Designing a nanobody against a bacterial UPF0033 domain protein

The target is a bacterial protein containing a UPF0033 domain, and the sequence used here may be only part of the full protein. Its binding site is a largely hydrophobic helix face, edged by charged residues, together with the loop and strand that precede it.

Target sequence: MVWNSDSHYSNTSSGNNATGHDLECDLRGLRCPMNWVRAKVWLETLPAGSVVRLRLDDARGARELPRAAEAEGYAVLDVVHDAKANEWQILLEK

Starting nanobody (VHH): QVQLVESGGGLAQAGGSLRLSCAASGRTLDRYIMAWFRQPPGKEREFVAAGVWSRDFTYYADSVKGRFTISRDNAKNTVYLQMNSLKPEDTAVYYCAADDLPRLDPRDGIDYWGQGTQVTVSS

Folding the sequences together gives this model.
Amino acid sequence: MVWNSDSHYSNTSSGNNATGHDLECDLRGLRCPMNWVRAKVWLETLPAGSVVRLRLDDARGARELPRAAEAEGYAVLDVVHDAKANEWQILLEK
Amino acid sequence: QVQLVESGGGLAQAGGSLRLSCAASGRTLDRYIMAWFRQPPGKEREFVAAGVWSRDFTYYADSVKGRFTISRDNAKNTVYLQMNSLKPEDTAVYYCAADDLPRLDPRDGIDYWGQGTQVTVSS
Repeated sequence: MVWNSDSHYSNTSSGNNATGHDLECDLRGLRCPMNWVRAKVWLETLPAGSVVRLRLDDARGARELPRAAEAEGYAVLDVVHDAKANEWQILLEK
Repeated sequence: QVQLVESGGGLAQAGGSLRLSCAASGRTLDRYIMAWFRQPPGKEREFVAAGVWSRDFTYYADSVKGRFTISRDNAKNTVYLQMNSLKPEDTAVYYCAADDLPRLDPRDGIDYWGQGTQVTVSS
């Protein structure tokens, strides 16, 4: 699903990223564990096999969330720290 | 929009129990992730518990796991925090919070907060 401030699920006209359906959940502003709680609720609405990106600004959350996700059967594909943006991105597969 | 009103705070002895209530108005609770936070004296507000009744999970801070239970009564549109085996370190203002269930739109922070209710646990 395409996201952003004026986003809506686009048809397959995709041009906004990889597949045209980037699934992203912005968790910035939340601390551990509430960031994982929100992420988990969102992930449970998605089909199996969905590849998603979680955005965090909580360093503890960036360490703990991948472990919590793996414990629940999600595959952690990547963890990226963008130090300039003070942001972490976690790529998951459901 | 949802409005949240906490009640049930007060003075308890160590080892005792209290039940906090969070009455929601404006929307049904199944729209939200419902959570309890607390702010101990002189400290930052900290997470206590969360639940989503449309789904089979709850989540607790390690410091309260096994002692506190989050629950709800759909008929009353109310969330509870049952606090057992109270300790002096549980002394805090307790806040009910409602986070709108995630859509594909990004969100920052928790949307709705109650006014808080004081819990004081004496030794």

All structures and effects on binding here are computed, not measured. Numbering runs sequentially along each chain and follows no antibody scheme.

At the start, binder I33, F47, V52, F57 and Y59 cover the target stretch from P33 to V41, while D99 in CDR3 pairs with target R38. Each step makes substitutions in the baseline, the best binder so far.

1. The first step combines I33K in CDR1 with L101G in CDR3. I33 rests against target M34, V37, R38 and V41, and L101 against V41. What the pair does to predicted binding is weaken it greatly, and no reliable pose emerges. Burying a lysine near target R38 may be costly, but so may removing the leucine.

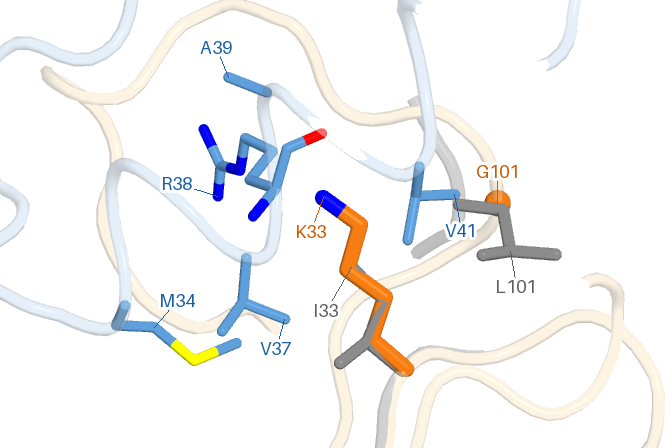
Binder I33K and L101G on the baseline pose near target M34, V37, R38 and V41, with old side chains gray, new ones orange and target residues blue. These views use one predicted model apiece and draw its polar contacts as dashes; only those that persist from model to model count as bonds in the text.

2. R55A removes a CDR2 arginine that forms a salt bridge with target E44. With this substitution, the complex is expected to form about as readily, and the baseline stays. The alanine makes no lasting contact, while the backbone of binder D100 gains a hydrogen bond to target R38. The salt bridge appears dispensable.

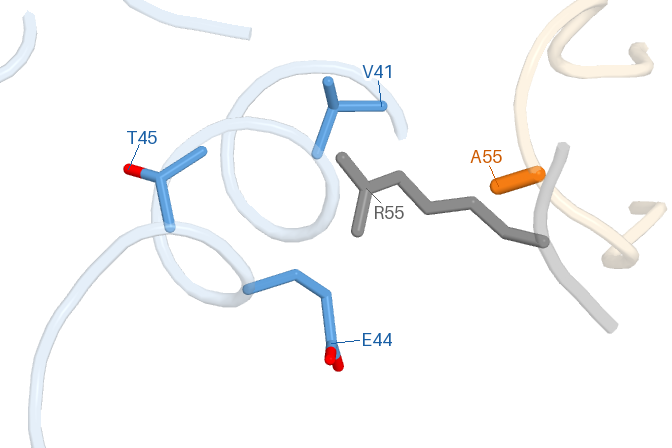
Binder R55A beside target V41, E44 and T45.

3. L104E puts an acid in place of a CDR3 leucine that lies against target M1 and W42. This variant roughly matches the baseline in modelled binding and is not kept. The glutamate finds no steady partner, and binder R55 lets go of target E44, suggesting that these peripheral contacts contribute little.

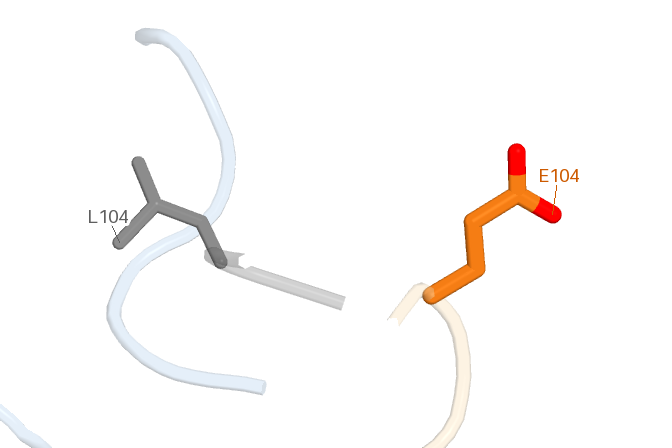
Binder L104E, with the old binder laid onto the new pose and no target residue close enough to draw.

4. F57R and D99Y come together. F57 in CDR2 leans on target K40 and V41, while D99 touches target M34 and pairs with R38. It would seem that they leave predicted affinity far lower. The binder cannot be placed with confidence. A positive charge beside target K40 and the loss of the acid facing R38 are both plausible causes.

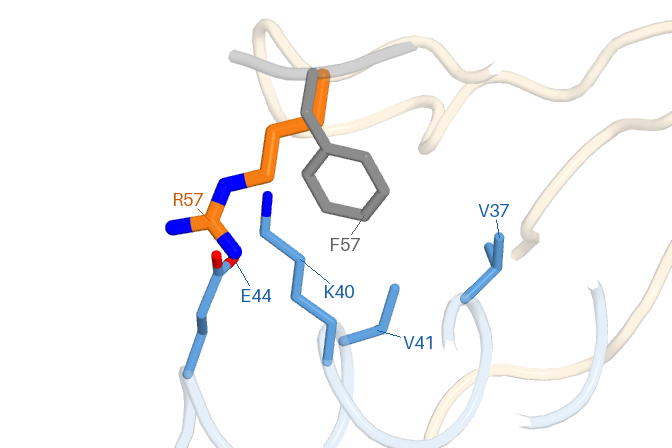
Binder F57R on the baseline pose, near target V37, K40, V41 and E44.

5. This step joins I33F, D99W and P102S. I33 and D99 both meet target M34 and R38, and P102 sits against target R38, V41 and W42. What the trio does to computed binding is weaken it. There is no dependable pose to inspect, though two larger rings may crowd the helix face.

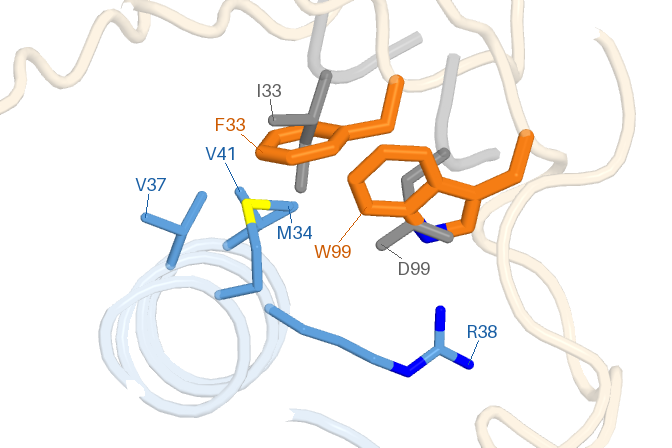
Binder I33F and D99W with target M34, V37, R38 and V41.

6. I33F now comes with A50D and D99V. All three original residues lie near target M34, with A50 only grazing it and V37. If the binder takes these substitutions, its complex is predicted to form far less readily. The pose is uncertain. Removing an acid from beside target R38 and adding one by hydrophobic side chains probably suits neither spot.

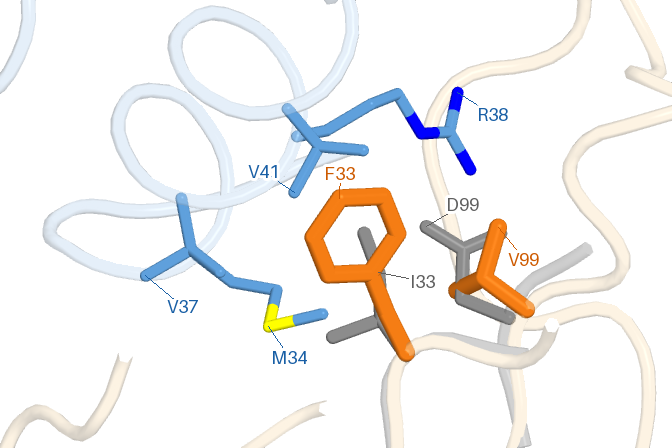
Binder I33F and D99V on the baseline pose, with target M34, V37, R38 and V41.

7. I33E, P102L and I110V alter three contacts with the helix: I33 and P102 share target R38 and V41, and I110 touches M34. The resulting binder falls far short of the baseline in predicted binding. No trustworthy pose results. A charge on the hydrophobic face is one suspect, but its effect is not isolated.

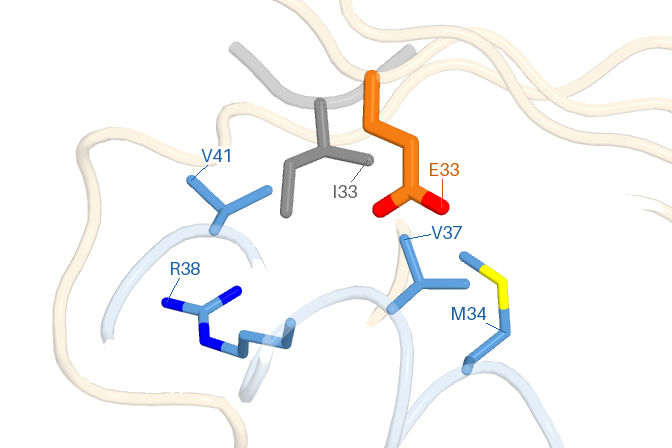
Binder I33E with target M34, V37, R38 and V41.

8. Next come R31S, P102A and P106T. Binder R31 has no steady partner, P102 meets target R38, V41 and W42, and P106 meets D26. These appear to leave predicted affinity higher, and all three enter the baseline. The pose shifts: A102 loses contact, binder L104 settles onto target R38 and V41, and the T106 backbone hydrogen-bonds to R38. Removing two prolines may let CDR3 fit better, though no single substitution can be credited.

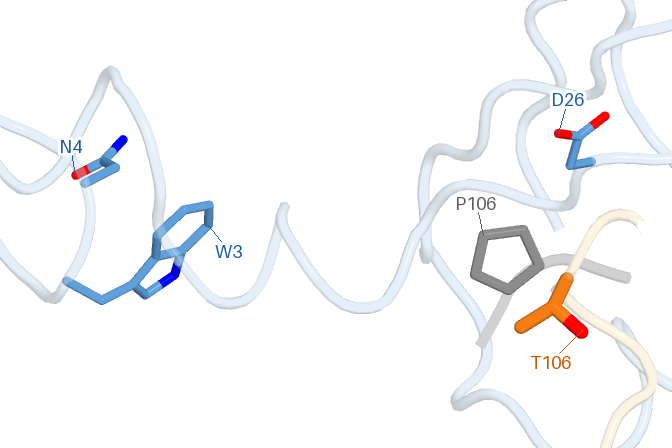
Binder P106T with target W3, N4 and D26.

9. Y59E, L104F and I110Y are tried together. Y59 covers target P33, W36 and V37, L104 covers R38, V41 and W42, and I110 touches M34. What they do to modelled binding is weaken it. In a shifted pose, E59 pairs with target K40 but sits near the like charge of E72. F104 disengages, and Y110 only brushes target G29 and L30. The new salt bridge probably cannot repay the lost hydrophobic packing.

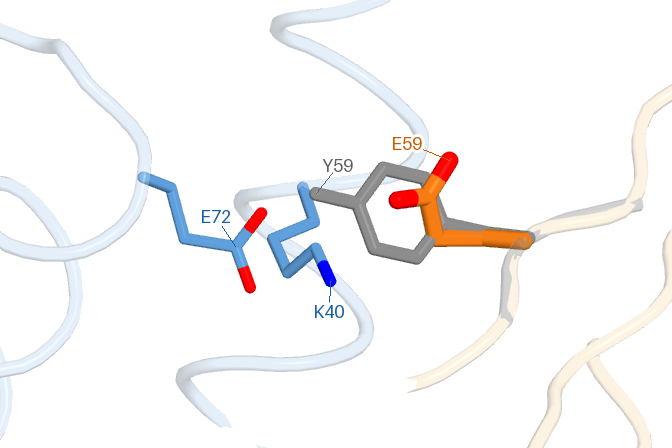
Binder Y59E near target K40 and E72, with the old binder laid onto the new pose.

10. F57L alone replaces the ring lying across target V37, K40 and V41. With leucine here, the complex is expected to form less readily. L57 merely skims target E44, binder Y59 loses target P33, and binder D105 loses a backbone hydrogen bond with target D26. Hydrophobicity alone seems insufficient without the ring's reach and flat surface.

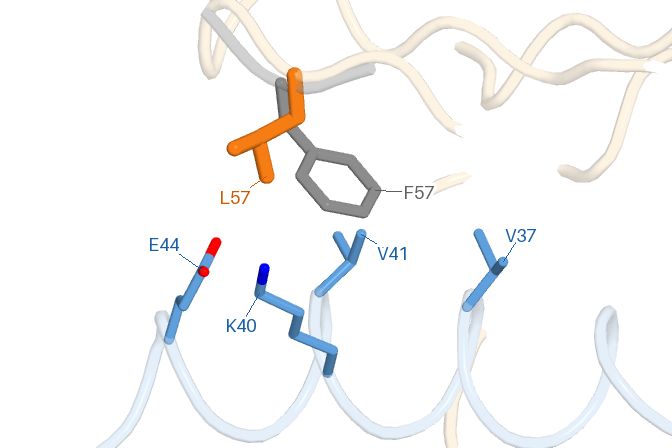
Binder F57L with target V37, K40, V41 and E44.

11. D99G, R107K and G109P all fall in CDR3. D99 pairs with target R38, R107 lies along target D26 and R28, and G109 grazes L30 and R38. This variant badly underperforms the baseline in computed binding. The binder moves, and P109 reaches target M34, but G99 and K107 hold nothing. The lost salt bridge and a reshaped loop may both contribute.

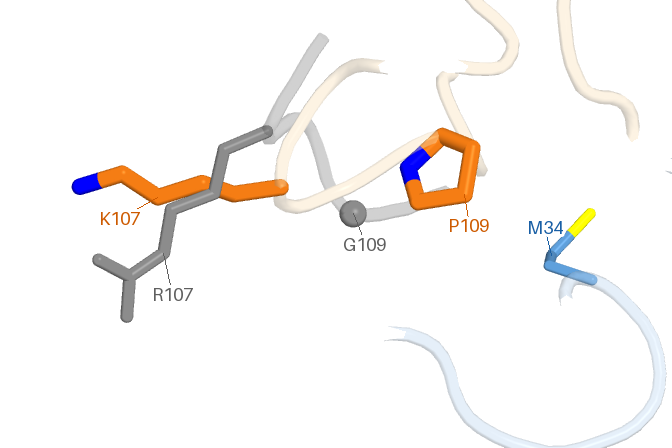
Binder R107K and G109P near target M34, with the old binder laid onto the new pose.

12. R107Y replaces that same arginine, which touches target D26 and sits close to the positive charge of target R28. It would seem to leave predicted affinity lower. Y107 forms a backbone hydrogen bond with target D26 and rests on G29, L30 and R38. However, binder F57 loses target V37 and binder L104 loses target R38, so losses elsewhere may outweigh the local gain.

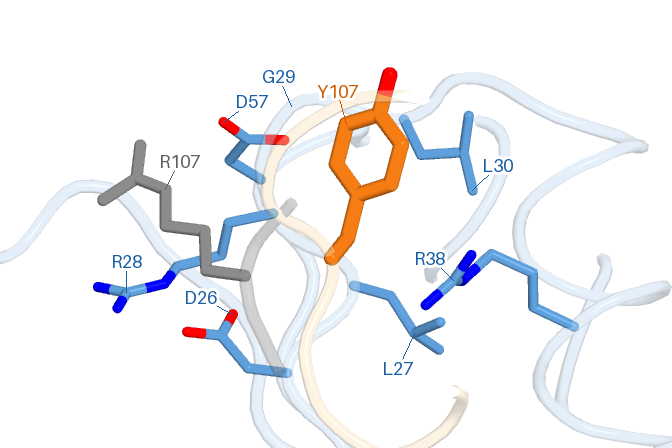
Binder R107Y with target D26, R28, G29, L30 and R38.

13. R55A returns alongside D111A. R55 now hydrogen-bonds to the backbone of target V41, and D111 has no stable contact. What the pair does to predicted binding is strengthen it, and both are carried forward. Neither alanine engages the target, but the pose shifts, bringing binder A35 onto target M34, and binder I33 and the D100 backbone onto target R38. The benefit looks indirect. R55A was neutral in step 2, but on a different baseline, so D111A cannot take sole credit.

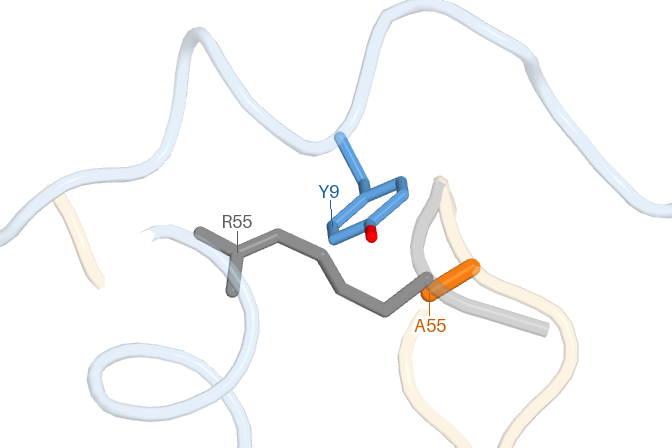
Binder R55A near target Y9, with the old binder laid onto the new pose.

14. I33Q, S54D and Y59V follow. I33 contacts target M34, V37 and R38, Y59 contacts P33, W36 and V37, and S54 has no regular partner. After these substitutions, the complex is predicted to form far less readily. In the altered pose, Q33 keeps only target M34, V59 scarcely reaches V37, and D54 stays unengaged. Thinner coverage of the helix is the likely cost.

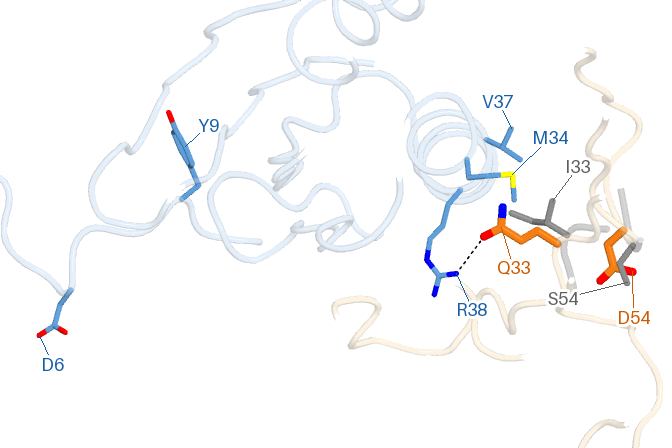
Binder I33Q and S54D with target D6, Y9, M34, V37 and R38.

15. F57H is paired with R107K. F57 lies on target V37, K40 and V41, while R107 rests on target R28 and shares a backbone hydrogen bond with it. This binder trails the baseline by a wide margin in modelled binding. The pose moves, H57 only grazes target K40, and K107 stays on R28 without the hydrogen bond. Binder Y59 also leaves target P33 and W36. Either substitution could be responsible.

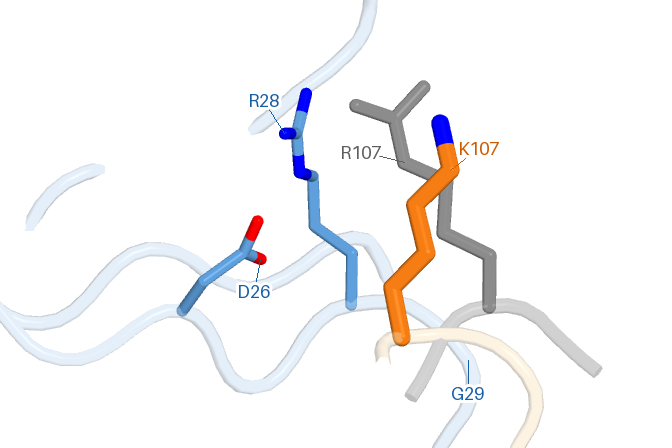
Binder R107K with target D26, R28 and G29.

16. G51R and G109N give side chains to two glycines. G51 has no steady contact, and G109 lightly touches target G29 and L30. They appear to leave computed affinity lower. R51 finds no partner and N109 makes only glancing contacts, while a shift costs the backbones of binder D100 and L101 their hydrogen bonds to target R38. One or both glycines may support the loop shapes.

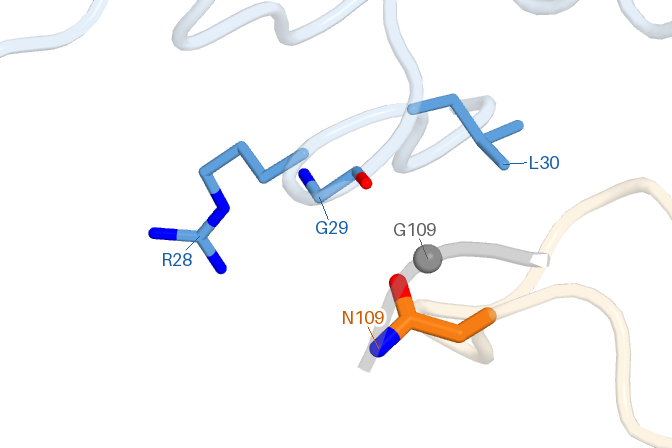
Binder G109N with target R28, G29 and L30.

17. L101G, now alone, removes a side chain that lies against target R38 and V41. What it does to predicted binding is weaken it sharply. G101 keeps the backbone hydrogen bond to R38, but the pose changes and binder I33 and A35 both leave target M34. The leucine probably braces the binder on the helix, which would also fit step 1.

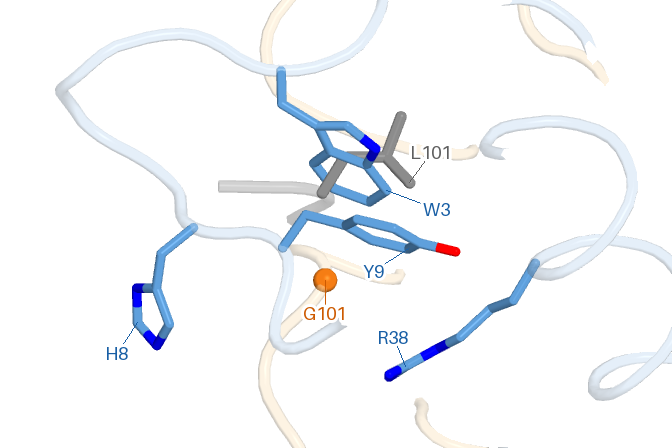
Binder L101G near target W3, H8, Y9 and R38, with the old binder laid onto the new pose.

18. D56Q, F57V and T106R are combined. D56 has no lasting contact, and F57 covers target V37, K40 and V41. T106 hydrogen-bonds to the backbone of target D26 and R28 and nestles against L30 and R38. With these substitutions, the complex is expected to form much less readily. The binder shifts, Q56 and V57 hold nothing, and R106 has only a backbone hydrogen bond to target R38. Valine may be too short and arginine too bulky.

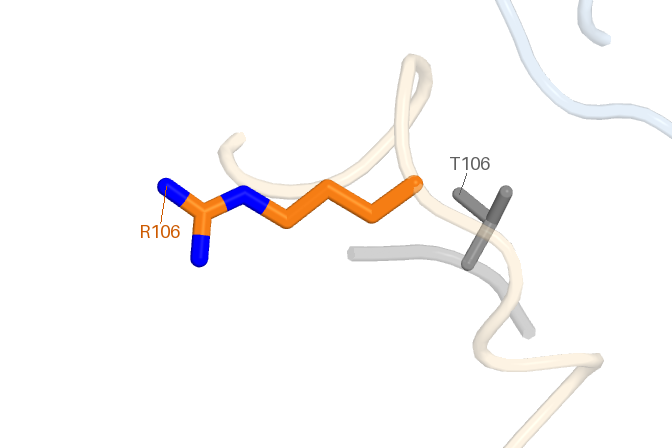
Binder T106R, with the old binder laid onto the new pose and no target residue close enough to draw.

19. F57Y adds a hydroxyl to the ring lying on target V37, K40 and V41. This binder outperforms the baseline in predicted binding, and the substitution is kept. In a shifted pose, Y57 hydrogen-bonds to target W36 and E72 and rests against V37, K40 and E72. Tyrosine seems to preserve packing that leucine, histidine and valine lose, while reaching polar partners unavailable to phenylalanine.

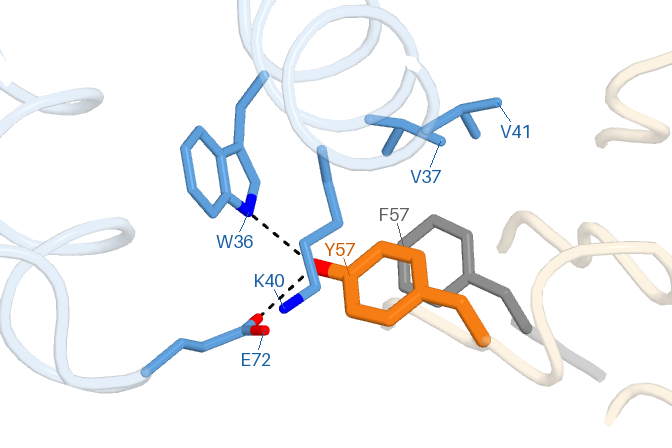
Binder F57Y with target W36, V37, K40, V41 and E72.

The best design overall comes from step 19 and carries R31S, R55A, F57Y, P102A, P106T and D111A. It is predicted to bind far better than the starting nanobody, and its interface is modelled with confidence.

Final nanobody: QVQLVESGGGLAQAGGSLRLSCAASGRTLDSYIMAWFRQPPGKEREFVAAGVWSADYTYYADSVKGRFTISRDNAKNTVYLQMNSLKPEDTAVYYCAADDLARLDTRDGIAYWGQGTQVTVSS

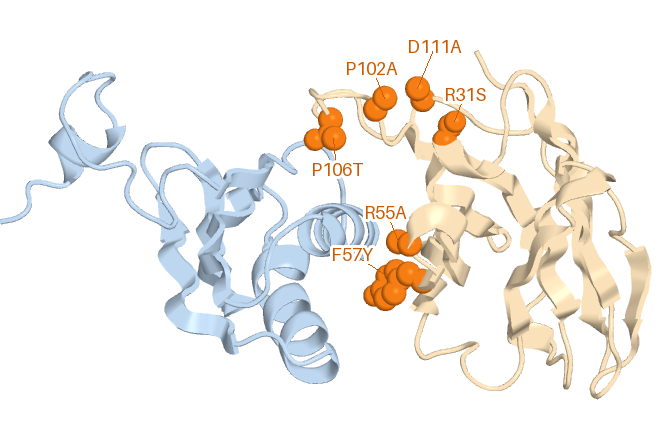
The whole final complex, with the target pale blue, the binder pale orange and side chains that differ from the start as orange spheres.

Against this target, the predictions favor a hydrophobic surface over target P33, M34, V37 and V41. Binder I33, A35, F37, F47, A50, V52, Y59, L101 and I110 supply it, with the most direct evidence for the leucine at 101. At binder position 57 they favor a six-membered aromatic ring, best of all a tyrosine that can hydrogen-bond to target W36 and E72.

In CDR3, the favored design surrounds target R38 with an acid at binder position 99 and backbone hydrogen bonds from D100 and R103. A small polar threonine at 106 and an arginine at 107 hold the target backbone around D26 and R28. Positions 33, 59, 99 and 106 change only alongside others, so their preferences are less certain.

The predictions disfavor charged or polar replacements within the hydrophobic patch, smaller side chains at binder positions 57, 59 and 101, and designs that give up D99, R107 or G109. They place little value on the peripheral salt bridge from binder R55, and they tend to reward a new contact only when the packing on the helix survives.